Target, a DUF2293 domain-containing protein from candidate division NC10: MAEGPRVIWITHKSGEHCGGCGAELFRGDFLQITREEGIRCMACAGLADLVYLPAGDQALTRRALAASPLSAIVVKFSRHRKRSERQGVLVAAAAIETAKQECERDAARREKGRERRRARDEAADREYVARFAERILELYPVCPRADADTIARHACEKYSGRVGRSAGAKQFNARAITLAVQAYIRHQYTSYDELLAQGLEPFEARPMVADRIKDLLYRWRGD

Starting binder, a nanobody: EVQLVESGGGLVQPGGSLRLSCTTSTSLSDLLVNGWYRQAPGKQRELVASILSSGKTKYADSMKGRFTISRDNARNTVFLEMNNLTTEDTAVYYCNAVRKGPSGPLIFYWGQGTQVTVSS

Here is the predicted structure of the unmutated complex.
């Protein structure tokens, strides 16, 4: 096995086959990527008896990992952010039960921890929205403030999650900002949704409103 | 300015057929989309069918197989063939057209409507 922690991927596609046993893998399945055999299913990776614990409750996850003799980190590749993002862990089922019992004994402390986490998350959301809106106005100074705020809130909701909110500066680069502004203009300042209501597919409707989007982007740049 | 004039409505028995026509005041090649909508008393206007400038057609799910949208570019006319009509098809039918405006926004045009009544 590799020297680092075991890493297991969630596949986005069907039709791949395990290099160890030939079993077909479907979208959403767990797989191991190896240099020698390519893709391996959980059985060939020796991890078939493990249970998936999604990210969320940090205390439960930590305790389950500590109680599990065999474990793996589950990740999913984000094409938008061009990196792997942790989704949860694979641990023994017994380790989850042990962790749950420990969490129940600490219910009062865990509740206070959840409240502090919520407060931090809300503060992080406010900072994300402010930063995203500032980036919009830096690139598009003529964009109305209310529109910039709405775009930023939508972007925050799209990337909401304990881990994703602290993602690096790539979420605020010019390309990311422009894509968010373009999507907003399409729905708010064109007849795009009316065209979809007429039965057009997105690929048919987008060219019909593209000039309007380009014109509004140009004006919002202030050049 | 695009004007749309519907015709062909009327009274028909259940199971019957009608052909609606919509004549436009401009070439159909200047329009991005032509469509038919209908509105029954007390109900919202709903899409029946549309035809894109490419000739591709779209239909609301409830109209599949019974209604056909088509056009005749030489006559600047869009048609709706309606077959196997039921009382639920009773409505005012409106022709619609979409054109790209000079400054970029799309412009939607509507006819005055033609009544279709399906009754025993």
């Amino acid at each position: 096995m590799a020297e680092g922690p075991r890493v297991i991927w969630i596949t986005h596609k069907s039709g791949e086959h395990c290099g160890g046993c030939g079993a077909e893998l479907f979208r959403g399945d767990f797989l191991q990527i190896t240099r020698e055999e390519g893709i391996r299913c959980m059985a060939c990776a020796g991890l078939a008896d493990l249970v998936y614990l999604p990210a969320g409750d940090q205390a439960l996850t930590r305790r389950a990992l500590a109680a599990s003799p065999l474990s793996a980190i589950v990740v999913k590749f984000s094409r938008h952010r061009k990196r792997s993002e942790r989704q949860g862990v694979l641990v023994a089922a017994a380790a989850i039960e042990t962790a749950k019992q420990e969490c129940e004994r600490d219910a009062a402390r865990r509740e206070k921890g959840r409240e502090r986490r919520r407060a931090r998350d809300e503060a992080a959301d406010r900072e994300y929205v402010a930063r995203f809106a500032e980036r919009i106005l830096e690139l598009y100074p003529v964009c109305p403030r209310a529109d910039a705020d709405t775009i930023a809130r939508h972007a925050c909701e799209k990337y909401s999650g304990r881990v994703g909110r602290s993602a690096g500066a790539k979420q605020f680069n010019a390309r990311a900002i422009t894509l968010a502004v373009q999507a907003y203009i399409r729905h708010q300042y064109t007849s795009y949704d009316e065209l979809l209501a007429q039965g057009l597919e997105p690929f048919e409707a987008r060219p019909m409103v593209a000039d309007r989007i380009k014109d509004l982007l140009y004006r919002w740049r202030g050049d | 300015e695009v004007q749309l004039v519907e015709s062909g409505g009327g009274l028909v028995q259940p199971g019957g057929s009608l052909r609606l026509s919509c004549t436009t005041s401009t070439s159909l090649s200047d329009l991005l989309v032509n469509g038919w909508y209908r509105q029954a008393p007390g109900k919202q206007r709903e899409l029946v069918a549309s035809i894109l400038s490419s000739g591709k057609t779209k239909y609301a799910d409830s109209m599949k197989g019974r209604f056909t949208i088509s056009r005749d570019n030489a006559r600047n006319t869009v048609f709706l063939e309606m077959n196997n009509l039921t009382t639920e098809d009773t409505a005012v039918y409106y022709c619609n057209a979409v054109r790209k405006g000079p400054s970029g926004p799309l412009i939607f045009y509507w006819g005055q409507g033609t009544q279709v009544t399906v009754s025993s």

The site lies between target residues S191 and D215 and is mostly helical, with a loop at G199, L200 and E201. Numbering runs sequentially along each chain, not by an antibody scheme. None of these binders has been made or assayed, so all structures and outcomes are predictions.

## Mutant 1

Problem: Binder L52 in CDR2 rests against target L200 and E204, and P105 in CDR3 against target R212. What follows from swapping L to A at position 52 and P to T at position 105?

Solution: The mutant is inferior by the score, so the starting design remains the current lead. No reliable pose emerges. Shortening the leucine may remove useful packing, but the two swaps cannot be judged separately.

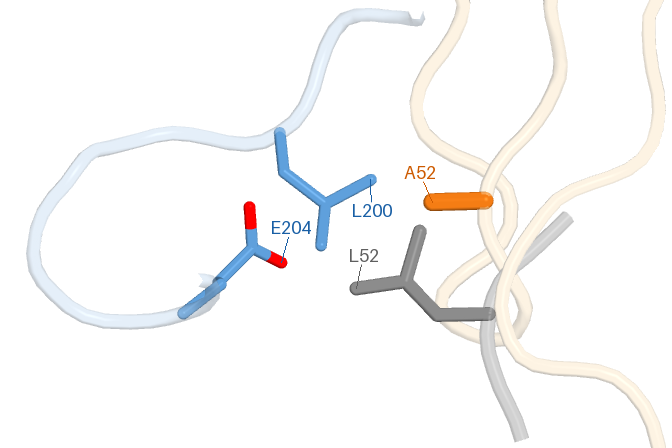
L to A at position 52, with the old side chain gray, the new one orange, and target L200 and E204 blue. Throughout, dashed lines are the polar contacts of just the one model drawn; a bond that most other predictions lack is treated as absent in the text.

## Mutant 2

Problem: Binder P105 lies against target R212. How does P to E at position 105 fare?

Solution: The swap is predicted to be helpful and enters the current lead. E105 only grazes R212, while binder L106 gains contact with target V209 and binder K100 stops packing against target D211. A negative charge near the arginine plausibly helps.

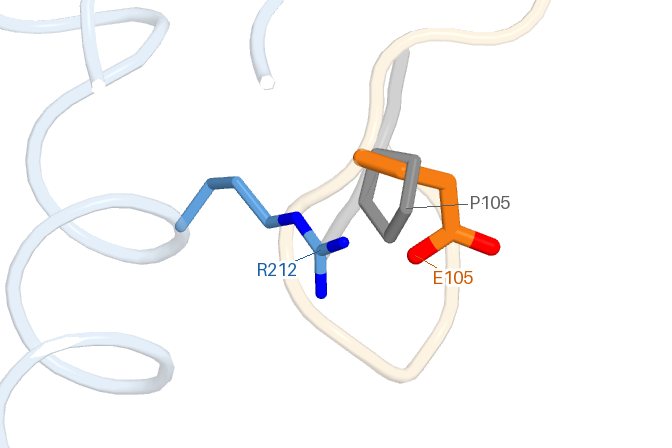
P to E at position 105, beside target R212.

## Mutant 3

Problem: Binder L32 in CDR1 touches target M208. What does L to N at position 32 do?

Solution: By the score it is far inferior to the current lead. The binder cannot be placed with confidence. A polar amide is probably a poorer partner than leucine for the greasy methionine.

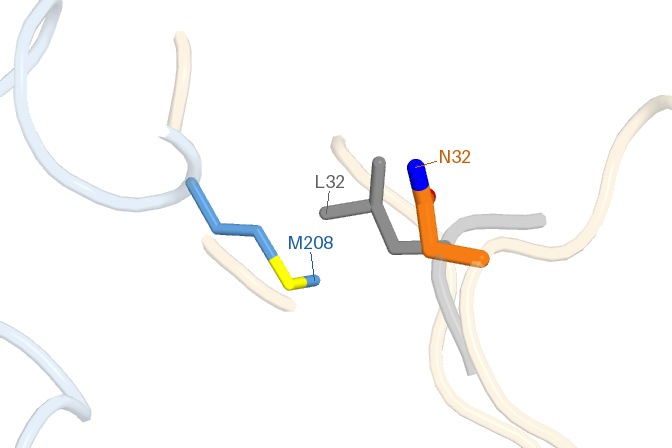
L to N at position 32, beside target M208.

## Mutant 4

Problem: Binder S50 in CDR2 hydrogen-bonds to the backbone of target Q198, while G101 in CDR3 has no stable target contact. What comes of S to T at position 50 with G to A at position 101?

Solution: The pair is superior by the score, and both swaps carry forward. T50 keeps the bond and adds packing against Q198, while A101 finds no steady partner. Binder V33 also reaches Q198, though binder Y37 loses its hydrogen bond there and L106 leaves target V209. Threonine's extra methyl may improve the fit, but neither swap is tested alone.

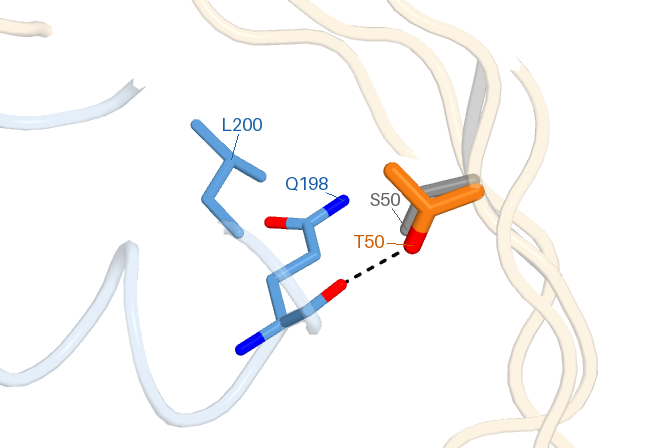
S to T at position 50, with target Q198 and L200.

## Mutant 5

Problem: Binder G104 in CDR3 just brushes target R212. What is the effect of G to H at position 104?

Solution: Predicted to be helpful, this mutant becomes the current lead. H104 lies against target D211 and R212 and hydrogen-bonds to D215. The gain likely comes from reaching surface that glycine, lacking a side chain, leaves uncovered.

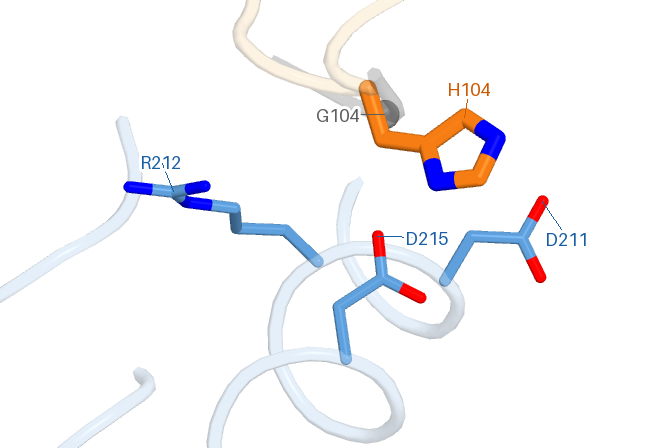
G to H at position 104, with target D211, R212 and D215.

## Mutant 6

Problem: In the current lead, binder E105 now packs against target R212 and forms a salt bridge with it. What happens with E to Q at position 105?

Solution: The swap is predicted to be about neutral and is not kept. Q105 retains the packing without the salt bridge, which suggests that the charge is not essential here.

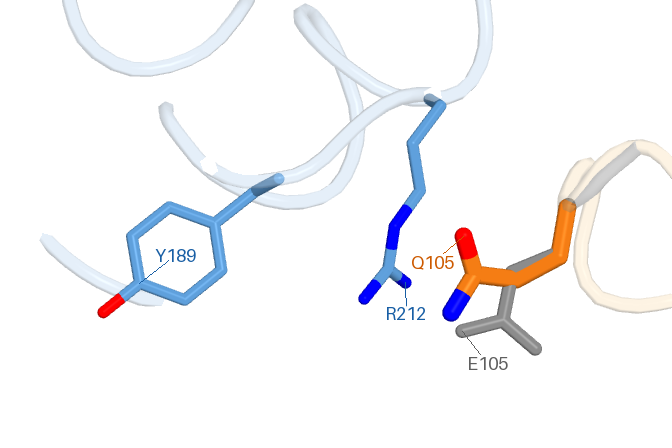
E to Q at position 105, with target Y189 and R212.

## Mutant 7

Problem: Binder N96 in CDR3 hydrogen-bonds to target Q198. How does N to H at position 96 compare?

Solution: It is inferior by the score, and the current lead stands. H96 touches Q198 without the bond. Binder V33 and Y37 lose their packing against Q198, and V33 also leaves target L200, so the ring may disturb a close fit.

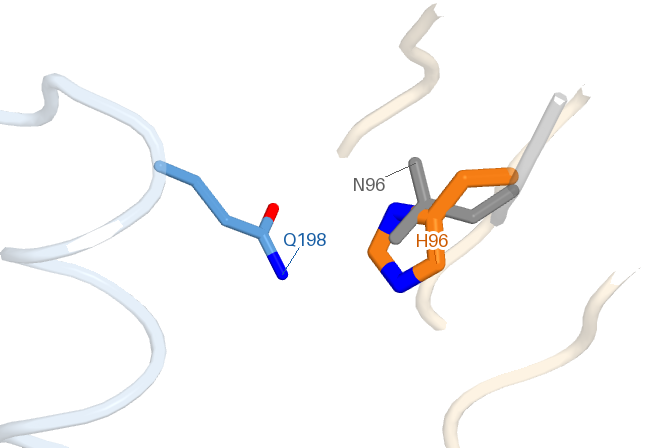
N to H at position 96, beside target Q198.

## Mutant 8

Problem: Binder N96 bonds to target Q198, and binder E105 both packs and pairs charges with target R212. What results from N to L at position 96 plus E to D at position 105?

Solution: Together they are predicted to be very harmful, and neither is kept. L96 has no lasting target contact, and D105 keeps only the salt bridge. Binder V33, L47 and T50 each lose an interaction with Q198, although new contacts appear elsewhere, including a salt bridge from binder K58 to target E201. Disruption around Q198 is a likely cause, but either swap could contribute.

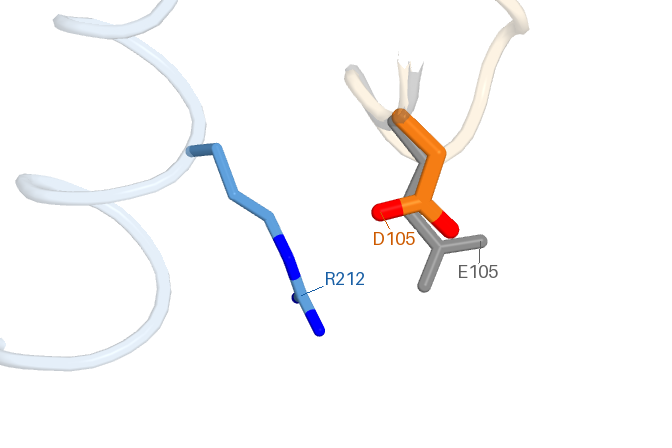
E to D at position 105, beside target R212.

## Mutant 9

Problem: Binder F108 in CDR3 sits against target S191 and E194. What does F to V at position 108 bring?

Solution: The score marks this mutant as far inferior, so F108 stays. V108 makes no consistent target contact. Binder V33, Y37 and T50 stop packing against target Q198, though Y37 regains a hydrogen bond to it. Valine is probably too short to reach the helix as the aromatic ring does.

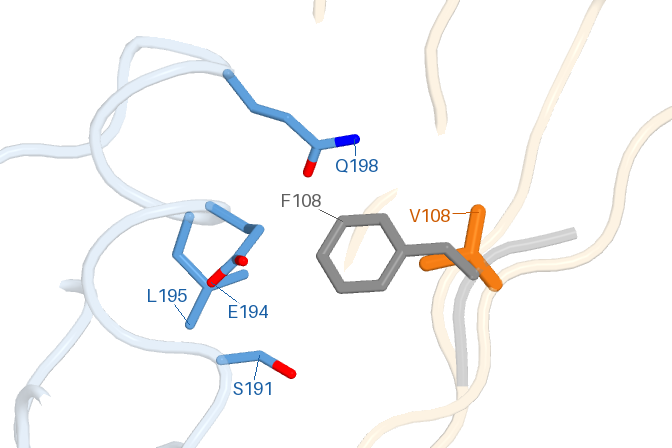
F to V at position 108, with target S191, E194, L195 and Q198.

## Mutant 10

Problem: Given the hydrogen bond from binder N96 to target Q198, what follows from N to P at position 96?

Solution: The swap is predicted to be harmful and is dropped. P96 scarcely reaches Q198, and binder V33 and T50 lose their packing there. Proline lacks a polar side chain and restricts the backbone, and either could matter.

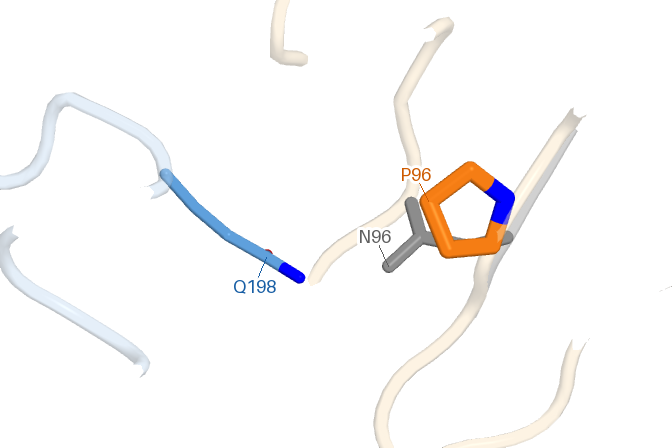
N to P at position 96, beside target Q198.

## Mutant 11

Problem: Binder H104 contacts target D211 and R212 and hydrogen-bonds to D215. How does H to D at position 104 fare?

Solution: The two designs are roughly level by the score, and H104 stays. D104 still packs against D211 and R212, but loses the bond and puts a negative charge near D211 and D215. The contacts do not explain why this costs so little, though packing may be what counts most here.

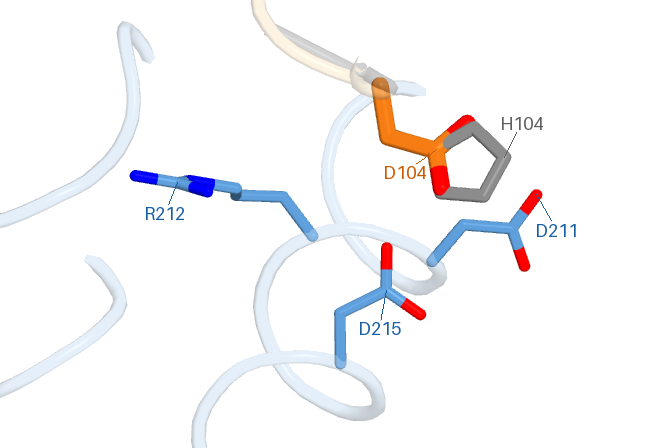
H to D at position 104, with target D211, R212 and D215.

## Mutant 12

Problem: Binder L106 in CDR3 nestles against target S191 and L195. What happens with L to P at position 106?

Solution: The current lead remains superior by the score. The mutant shifts on the target, with P106 touching L195 and M208. Binder K56 gains polar contacts with target G199 and E201, but binder V33 loses target L200 and M208. Proline may reshape CDR3 and so unseat the binder.

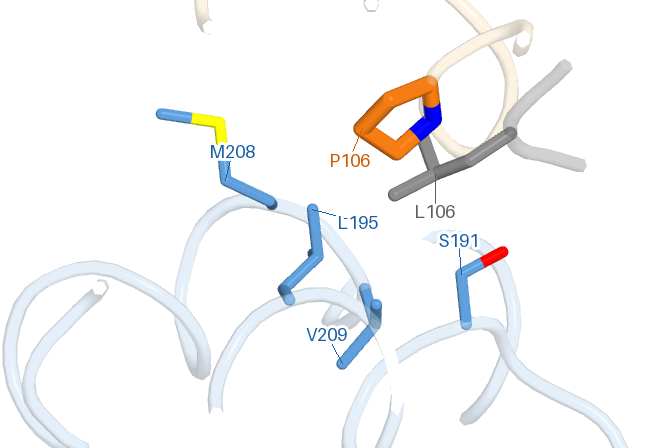
L to P at position 106, with target S191, L195, M208 and V209.

## Mutant 13

Problem: Binder L32 touches target M208, and binder N96 bonds to target Q198. What comes of L to N at position 32 with N to D at position 96?

Solution: This combination is predicted to be harmful and is set aside. N32 still touches M208, D96 still bonds to Q198, and binder L106 gains contact with M208. Polarity beside the methionine or the new charge may be costly, but the contacts explain neither the decline nor why it is milder than with N32 alone.

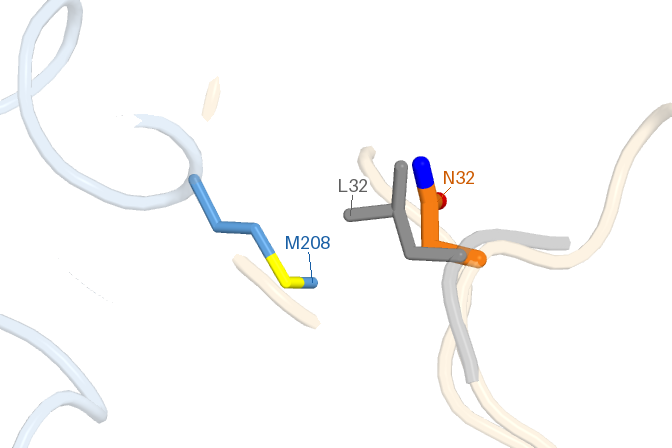
L to N at position 32, beside target M208.

## Mutant 14

Problem: Binder N96 offers target Q198 a hydrogen bond. What is the effect of N to Y at position 96?

Solution: The result is inferior by the score, leaving the current lead unchanged. Y96 both bonds to and packs against Q198. Binder Y37 and F108 gain interactions with Q198, while V33 and T50 lose packing there. A hydrogen bond alone seems insufficient, perhaps because the bulky ring crowds its neighbours.

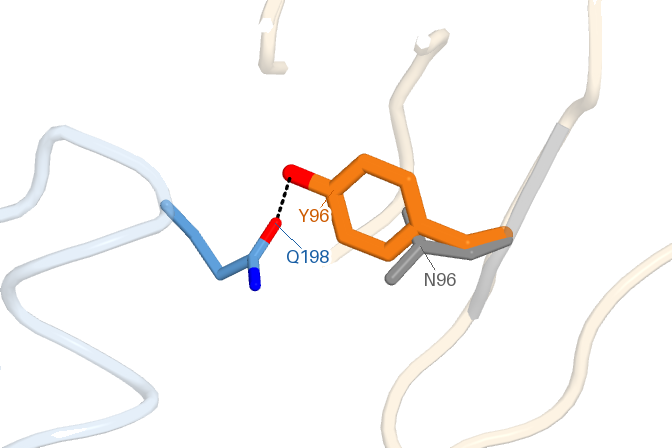
N to Y at position 96, beside target Q198.

## The final design and what the target wants

The best design overall is mutant 5: EVQLVESGGGLVQPGGSLRLSCTTSTSLSDLLVNGWYRQAPGKQRELVATILSSGKTKYADSMKGRFTISRDNARNTVFLEMNNLTTEDTAVYYCNAVRKAPSHELIFYWGQGTQVTVSS

It carries S to T at position 50, G to A at position 101, G to H at position 104 and P to E at position 105. It is far superior to the start by the score, and its interface is predicted with confidence.

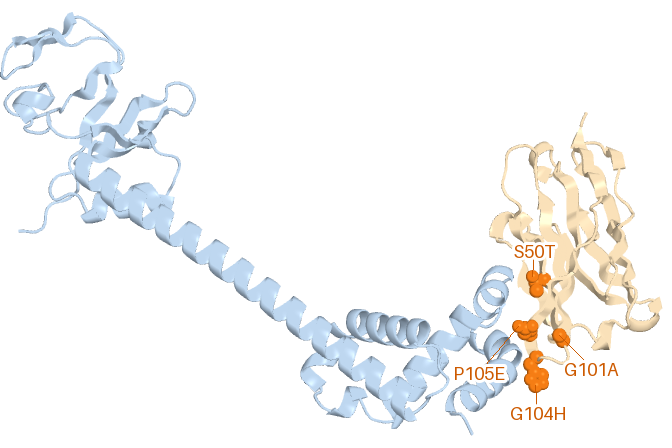
The final complex, with the target pale blue, the binder pale orange and the swapped side chains as orange spheres.

The predictions favor a binder that surrounds target Q198 with V33, Y37, L47, T50 and N96. At position 96 they prefer the small, neutral amide to every replacement tried. They also favor sizeable hydrophobic side chains: binder L32 on target M208, L106 on S191 and L195, F108 on S191 and E194, and possibly L52 on L200.

Near target D211, R212 and D215, the predictions are more permissive: H or D serves at binder position 104, and E or Q at 105. Binder K56 and K58 pair with target E204, and K100 with D211, though no swap tests them. The changes to avoid, by these predictions, are a polar residue at 32, proline at 106, a small side chain at 108, and swaps that loosen the packing around Q198.